Researcher: A tyrosine sits in a helix near the N-terminus of our target, an XRE family transcriptional regulator from Monoglobus pectinilyticus.

The target sequence is: MIKIYTQFIRERIAKLRTQENISARELGFRLGQSGGYINSIENGNSLPSLRGFLNICEYFQITPHEFFNEDIEYPKILHDIMSGCSDLDKETLDSILVLINKINK

The starting minibinder is: MSLRMLPPDEFRRRLKKVASLINIIFPDSTEEDYEEFAELYEKAYRAAKNGEISKEEFARRFGGFLDLIEELEEERNQ

Co-folded model of the target and the binder:
Amino acid sequence: MIKIYTQFIRERIAKLRTQENISARELGFRLGQSGGYINSIENGNSLPSLRGFLNICEYFQITPHEFFNEDIEYPKILHDIMSGCSDLDKETLDSILVLINKINK
Amino acid sequence: MSLRMLPPDEFRRRLKKVASLINIIFPDSTEEDYEEFAELYEKAYRAAKNGEISKEEFARRFGGFLDLIEELEEERNQ
Repeated sequence: MIKIYTQFIRERIAKLRTQENISARELGFRLGQSGGYINSIENGNSLPSLRGFLNICEYFQITPHEFFNEDIEYPKILHDIMSGCSDLDKETLDSILVLINKINK
Repeated sequence: MSLRMLPPDEFRRRLKKVASLINIIFPDSTEEDYEEFAELYEKAYRAAKNGEISKEEFARRFGGFLDLIEELEEERNQ
């Protein structure tokens, strides 16, 4: 069980940064760490501390829940879509739902 | 499914019970890191109770850690 979590953390970080076209080196610097910080995690040489993990979630604008939910393929994109929809009226939202349903057929 | 909101004292107690297992996942964490996290939880708990944030937003922030704590407690109890 614990090994599944540690491997998931490494793979999820790589997925999240790749989805935003950010190199491991650049992400390390954006987190206020060294350019090797993310590479060391992804290569299996280290794991983030609790503080480091929470900083990564904050960077990607996701919660720890969203981080660990493997059913969410694109958590940042999904979060941004929901935020963009928050001010739309019901008629517009219903139209978006019809479109989504057609695409999924 | 109903939203889960552990009282802050219970959250701290349960977090401490599994801290050694959490430290395998998140190594090099200090006691101050755990306390800072518990304080974030407590602030969000009070905000949800006061209606400043929704119960759904609270679950969005902490549901994954609550699930992790439960899974680690089950592993420890085997």

Modeller: Every structure and binding effect here is a computational prediction, not an experimental measurement. Each round is compared with the working design, the best so far.

Researcher: What is your verdict on D67E, in the binder's third helix?

Modeller: The starting design has no reliable placement on the target, so D67 has no assignable contacts. Predicted binding is flat. The variant cannot be placed either, and D67 stays.

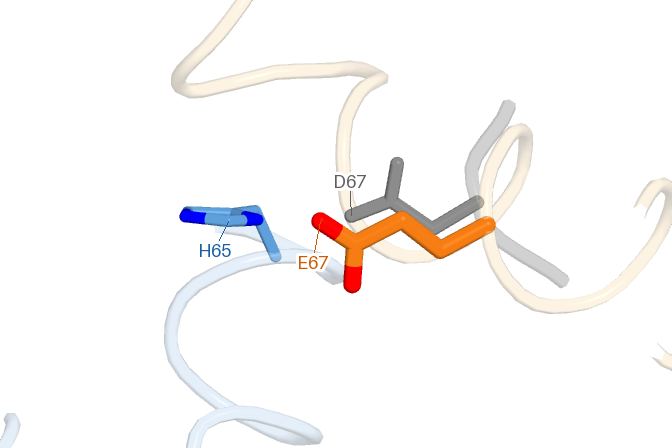
D67E near target H65, with the old side chain gray, the new one orange and target residues blue. Here and below, any dashes link polar atoms that lie close in one sampled model; the description keeps to bonds found in a majority of the models.

Researcher: Does E71D, in the same helix and also without known contacts, make the binder less effective?

Modeller: No, it is predicted to be more effective, and becomes the working design. A defined complex appears, with D71 against target M1 and Y5 and hydrogen-bonded to that tyrosine. The shorter side chain probably positions its carboxylate better.

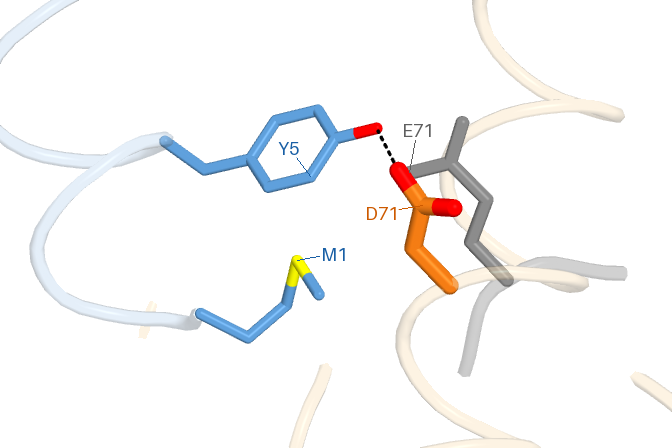
E71D beside target M1 and Y5.

Researcher: Binder loop residue P27 rests on target L47. With P27G, would the complex be more or less stable?

Modeller: Far less stable, by prediction, with no dependable pose. Glycine likely gives up both the packing and the loop's stiffness.

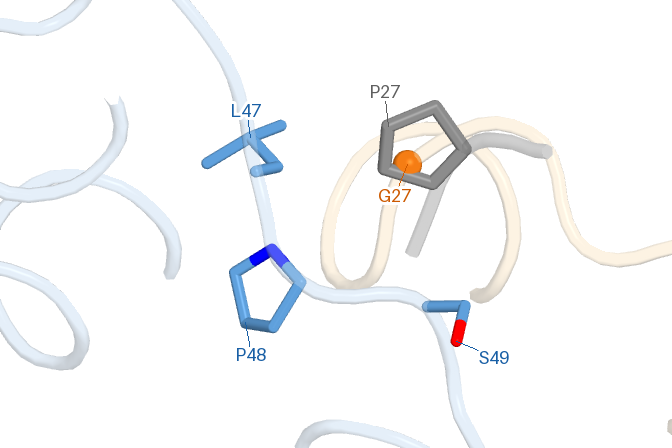
P27G beside target L47, P48 and S49.

Researcher: E75, in the binder's third helix, touches target M1 and hydrogen-bonds to the backbone of target I2. Is E75I likely to hurt?

Modeller: Yes, it is expected to hurt, and the placement becomes uncertain. Isoleucine's side chain cannot make that hydrogen bond, which may explain the loss.

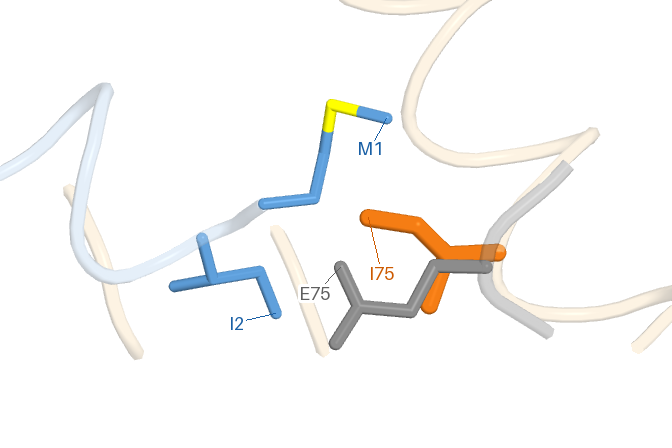
E75I beside target M1 and I2.

Researcher: Binder P27 still rests on target L47, while third-helix R60 forms a salt bridge with target E66 and hydrogen bonds with T63 and H79. Does P27Q with R60Q enhance binding?

Modeller: Yes, predicted binding rises greatly, and both are kept. Q27 touches target S46 and L47, hydrogen-bonds to the L47 backbone, and pairs its main chain with P48 and S49. Q60 lies against target T63 and H65, bonding to the former and, backbone to backbone, the latter. Binder G64 loses its bond to target H65. Glutamine's amide plausibly suits these polar edges, but neither mutation can be credited alone.

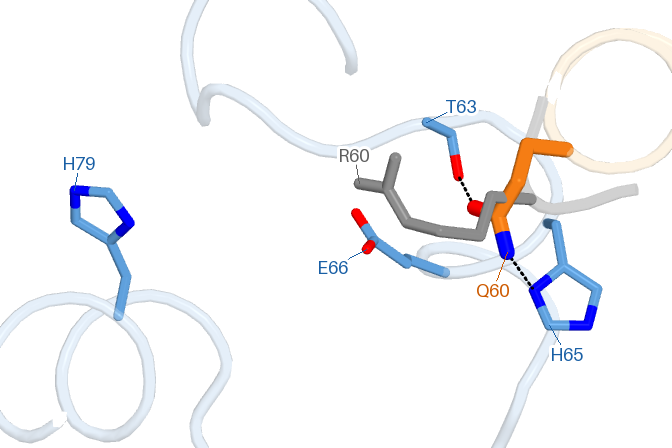
R60Q among target T63, H65, E66 and H79.

Researcher: The binder's second-helix E36 pairs with target R51, and third-helix F65 nestles among target L50, F53, L54 and P64. How do you judge E36P with F65R?

Modeller: Very unfavourable; predicted binding drops and no clear pose remains. Proline could disturb the helix and removes a salt bridge, while arginine brings charge into a hydrophobic patch. Either might be responsible.

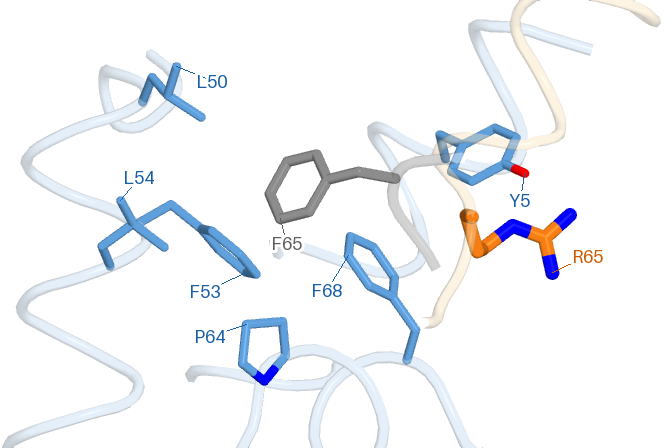
F65R laid onto the earlier design's pose, near target L50, F53, L54 and P64.

Researcher: In the binder's loop, F26 contacts target I9, S49, L50 and F53, and S29 hydrogen-bonds to the target's L50 backbone. Do F26S and S29E render the binder less effective?

Modeller: Yes, much less in the model, which cannot settle on a complex. Serine probably leaves the ring's space empty, and glutamate may be too long for the backbone bond.

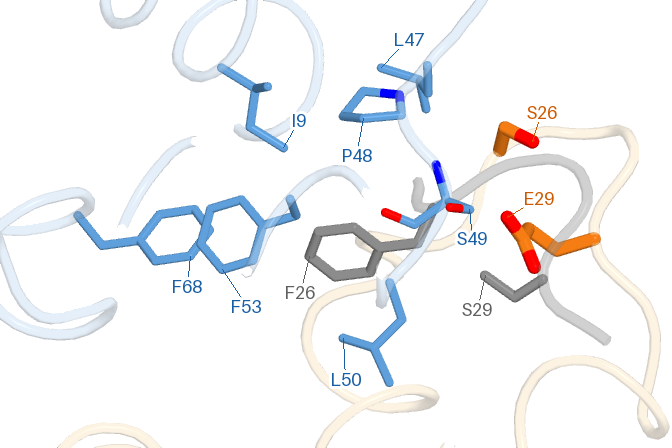
F26S and S29E near target I9, S49, L50 and F53.

Researcher: The binder's first-helix I25 meets target I2, Y5 and T6, and its D71 holds target M1 and Y5. How stable would the complex be with I25L and D71Q?

Modeller: Much less stable, as computed, with no reliable placement. Glutamine, like the original glutamate, may be too long at 71, though leucine's different branching could matter too.

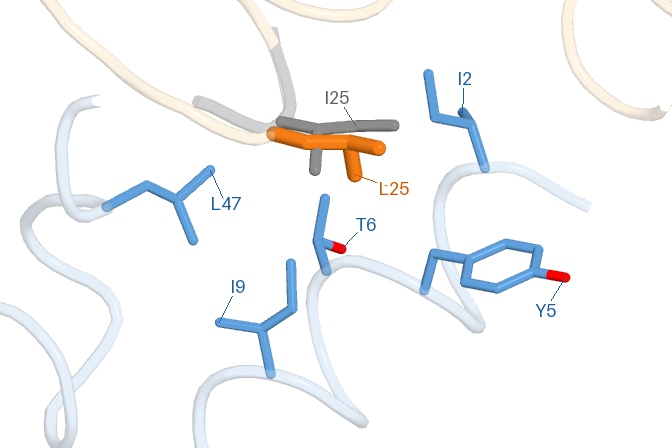
I25L near target I2, Y5 and T6.

Researcher: Binder Q27 runs along target S46 to S49, while second-helix E32 only grazes target R51. Would Q27Y with E32D hurt the interaction?

Modeller: Yes, the prediction is severe harm and an unresolved pose. Replacing the backbone-bonding amide with a bulky ring seems the likelier cause, but this pair cannot establish that.

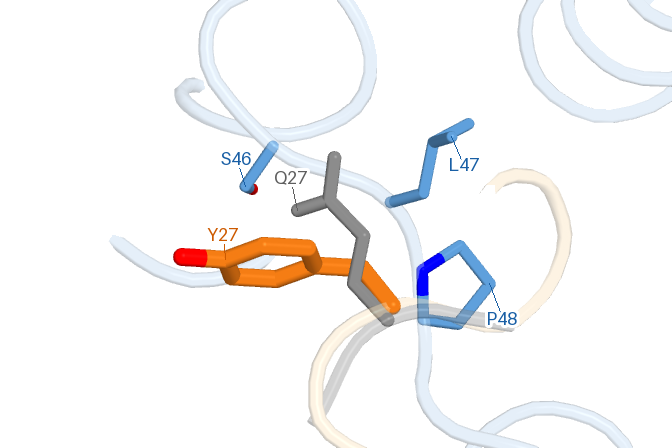
Q27Y beside target S46, L47 and P48.

Researcher: R61, in the binder's third helix, just brushes target P64. Does R61M enhance binding?

Modeller: No, modelled binding is essentially unaltered. Methionine does lie against that proline, but the contact apparently adds little. R61 stays.

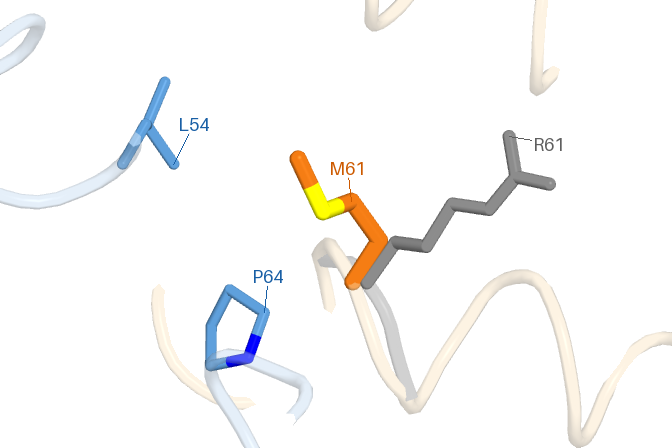
R61M near target L54 and P64.

Researcher: What verdict would you give Q27I alone, replacing the binder glutamine that bonds to the target's L47 backbone?

Modeller: Strongly unfavourable; predicted binding falls and the pose is lost. This isolates position 27 as important. Isoleucine lacks the amide, and its branching may crowd the neighbouring backbones.

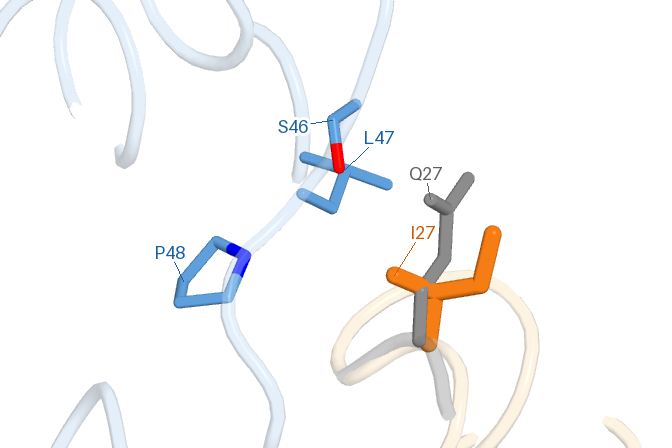
Q27I beside target S46, L47 and P48.

Researcher: The binder's second-helix D33 makes a salt bridge with target R51, and third-helix L68 leans on target Y5. Do D33A and L68A leave it less effective?

Modeller: Yes, far less by prediction, without a trustworthy pose. Alanines presumably sacrifice both the charge pair and the cover on the tyrosine, in unknown shares.

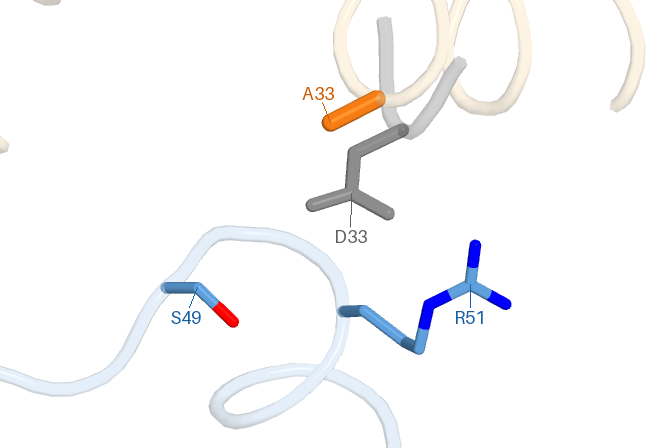
D33A laid onto the earlier design's pose, near target S49 and R51.

Researcher: The binder's first-helix I24 touches target I2, and third-helix G64 has no consistent contact. With I24E and G64P, is the complex more or less stable?

Modeller: More stable in the prediction, so both enter the working design. E24 still touches target I2, and the new proline fits against the target's P64, H65 and F68, although binder Q27 lets go of target S46. Proline often disrupts helices, but here its ring may fill space that glycine leaves open. Its effect cannot be separated from the glutamate's.

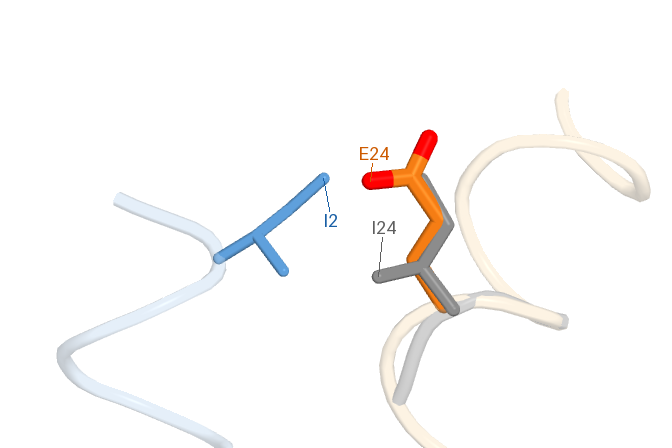
I24E beside target I2.

Researcher: The binder's second-helix L40 skims target L54, as its R61 does target P64. Are L40Y and R61M likely to hurt?

Modeller: No, the predicted interaction stays about the same. Y40 finds no lasting partner, and M61 again meets target P64 without evident benefit. Both positions seem peripheral, and neither mutation is kept.

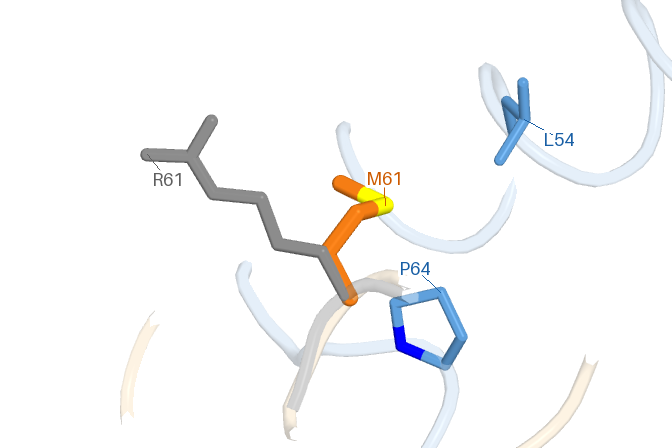
R61M alongside target L54 and P64.

Researcher: Binder L68 leans on target Y5. Does the L68I variant improve binding?

Modeller: No, computed binding is about unchanged. Isoleucine keeps target Y5 and also reaches F68, suggesting that either aliphatic side chain serves. L68 stays.

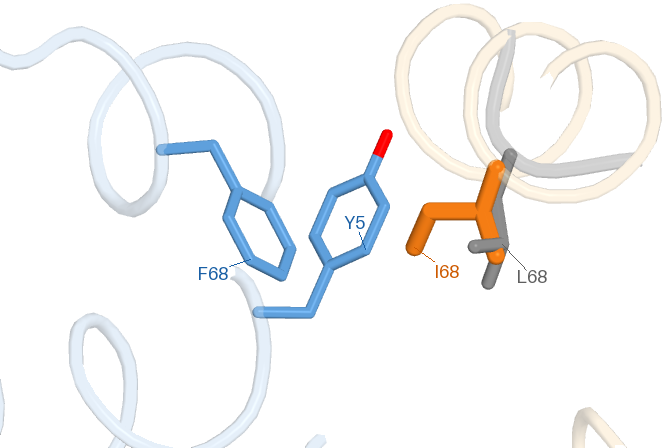
L68I near target Y5 and F68.

Researcher: Binder D67 now has a glancing contact with target Y5. Your verdict on D67Q?

Modeller: Neutral; predicted binding is flat. Glutamine hardly reaches the tyrosine either, so this position probably contributes little. D67 remains.

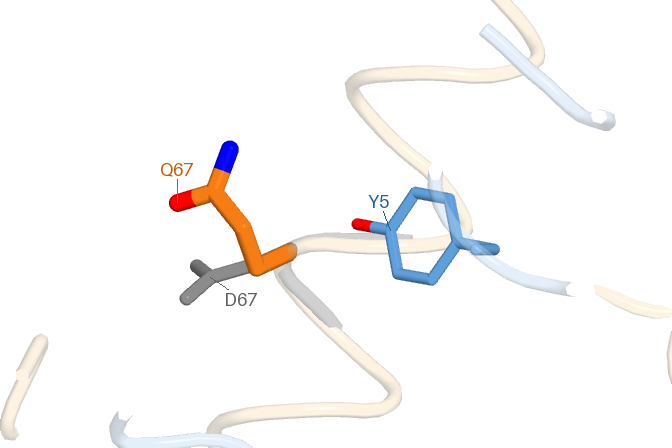
D67Q near target Y5.

Researcher: Binder F26 sits among target I9, S49, L50 and F53, and binder Q60 hydrogen-bonds to target T63 and H65. Do F26M and Q60Y make it less effective?

Modeller: Yes, it is predicted to be far less effective, with no settled pose. Methionine may fill the ring's space poorly, and tyrosine may not reproduce glutamine's bonds. The two effects are entangled.

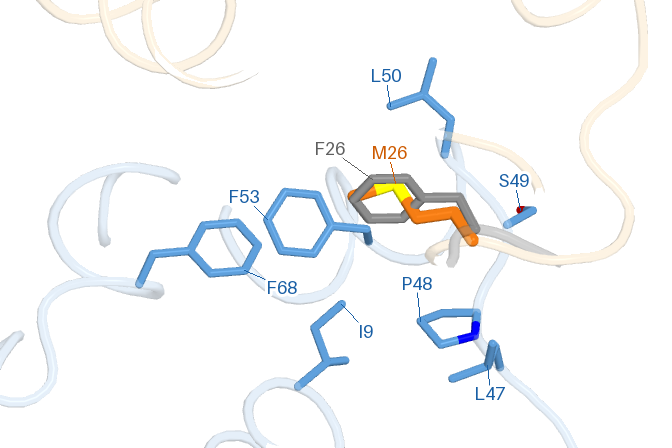
F26M near target I9, S49, L50 and F53.

Researcher: Which design comes out best overall?

Modeller: The one carrying I24E, P27Q, R60Q, G64P and E71D. It is predicted to bind far better than the start, through a confidently modelled interface.

Its sequence is: MSLRMLPPDEFRRRLKKVASLINEIFQDSTEEDYEEFAELYEKAYRAAKNGEISKEEFAQRFGPFLDLIEDLEEERNQ

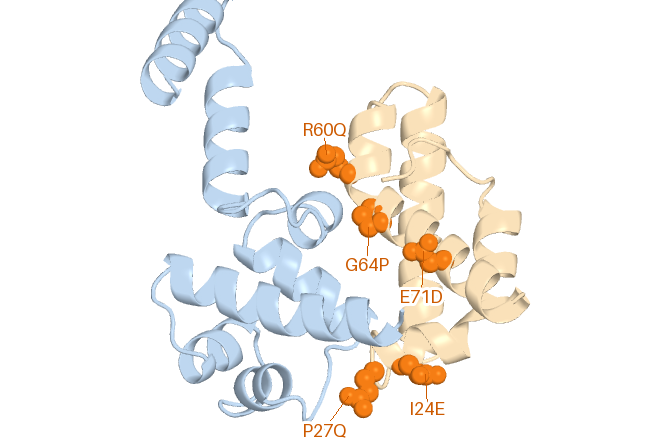
The final complex, with the target pale blue, the binder pale orange and side chains that differ from the start as orange spheres.

Researcher: What does this target want from a binder?

Modeller: The predictions favour a hydrophobic centre. Phenylalanines at binder positions 26 and 65 cover target L50 and F53, with binder F37 against target L50 and L54. Binder I25 and a leucine or isoleucine at 68 flank target Y5. Proline at 64, introduced together with glutamate at 24, extends the packing to target H65 and F68.

Around that centre, they favour polar groups of the proper reach: aspartate at 71 for target Y5, glutamine at 27 and serine at 29 for the target's backbone, glutamine at 60 for target T63 and H65, and acids at 33 and 36 for target R51. Single mutations support the choices at 27 and 71 and the tolerance at 68; the others rest on paired mutations or modelled contacts.

They disfavour glycine or isoleucine at 27, isoleucine at 75 and, less certainly, replacing the central rings or the acids facing target R51. The mutations tried at 40, 61 and 67 gain nothing, so an extra contact at the rim need not improve predicted binding.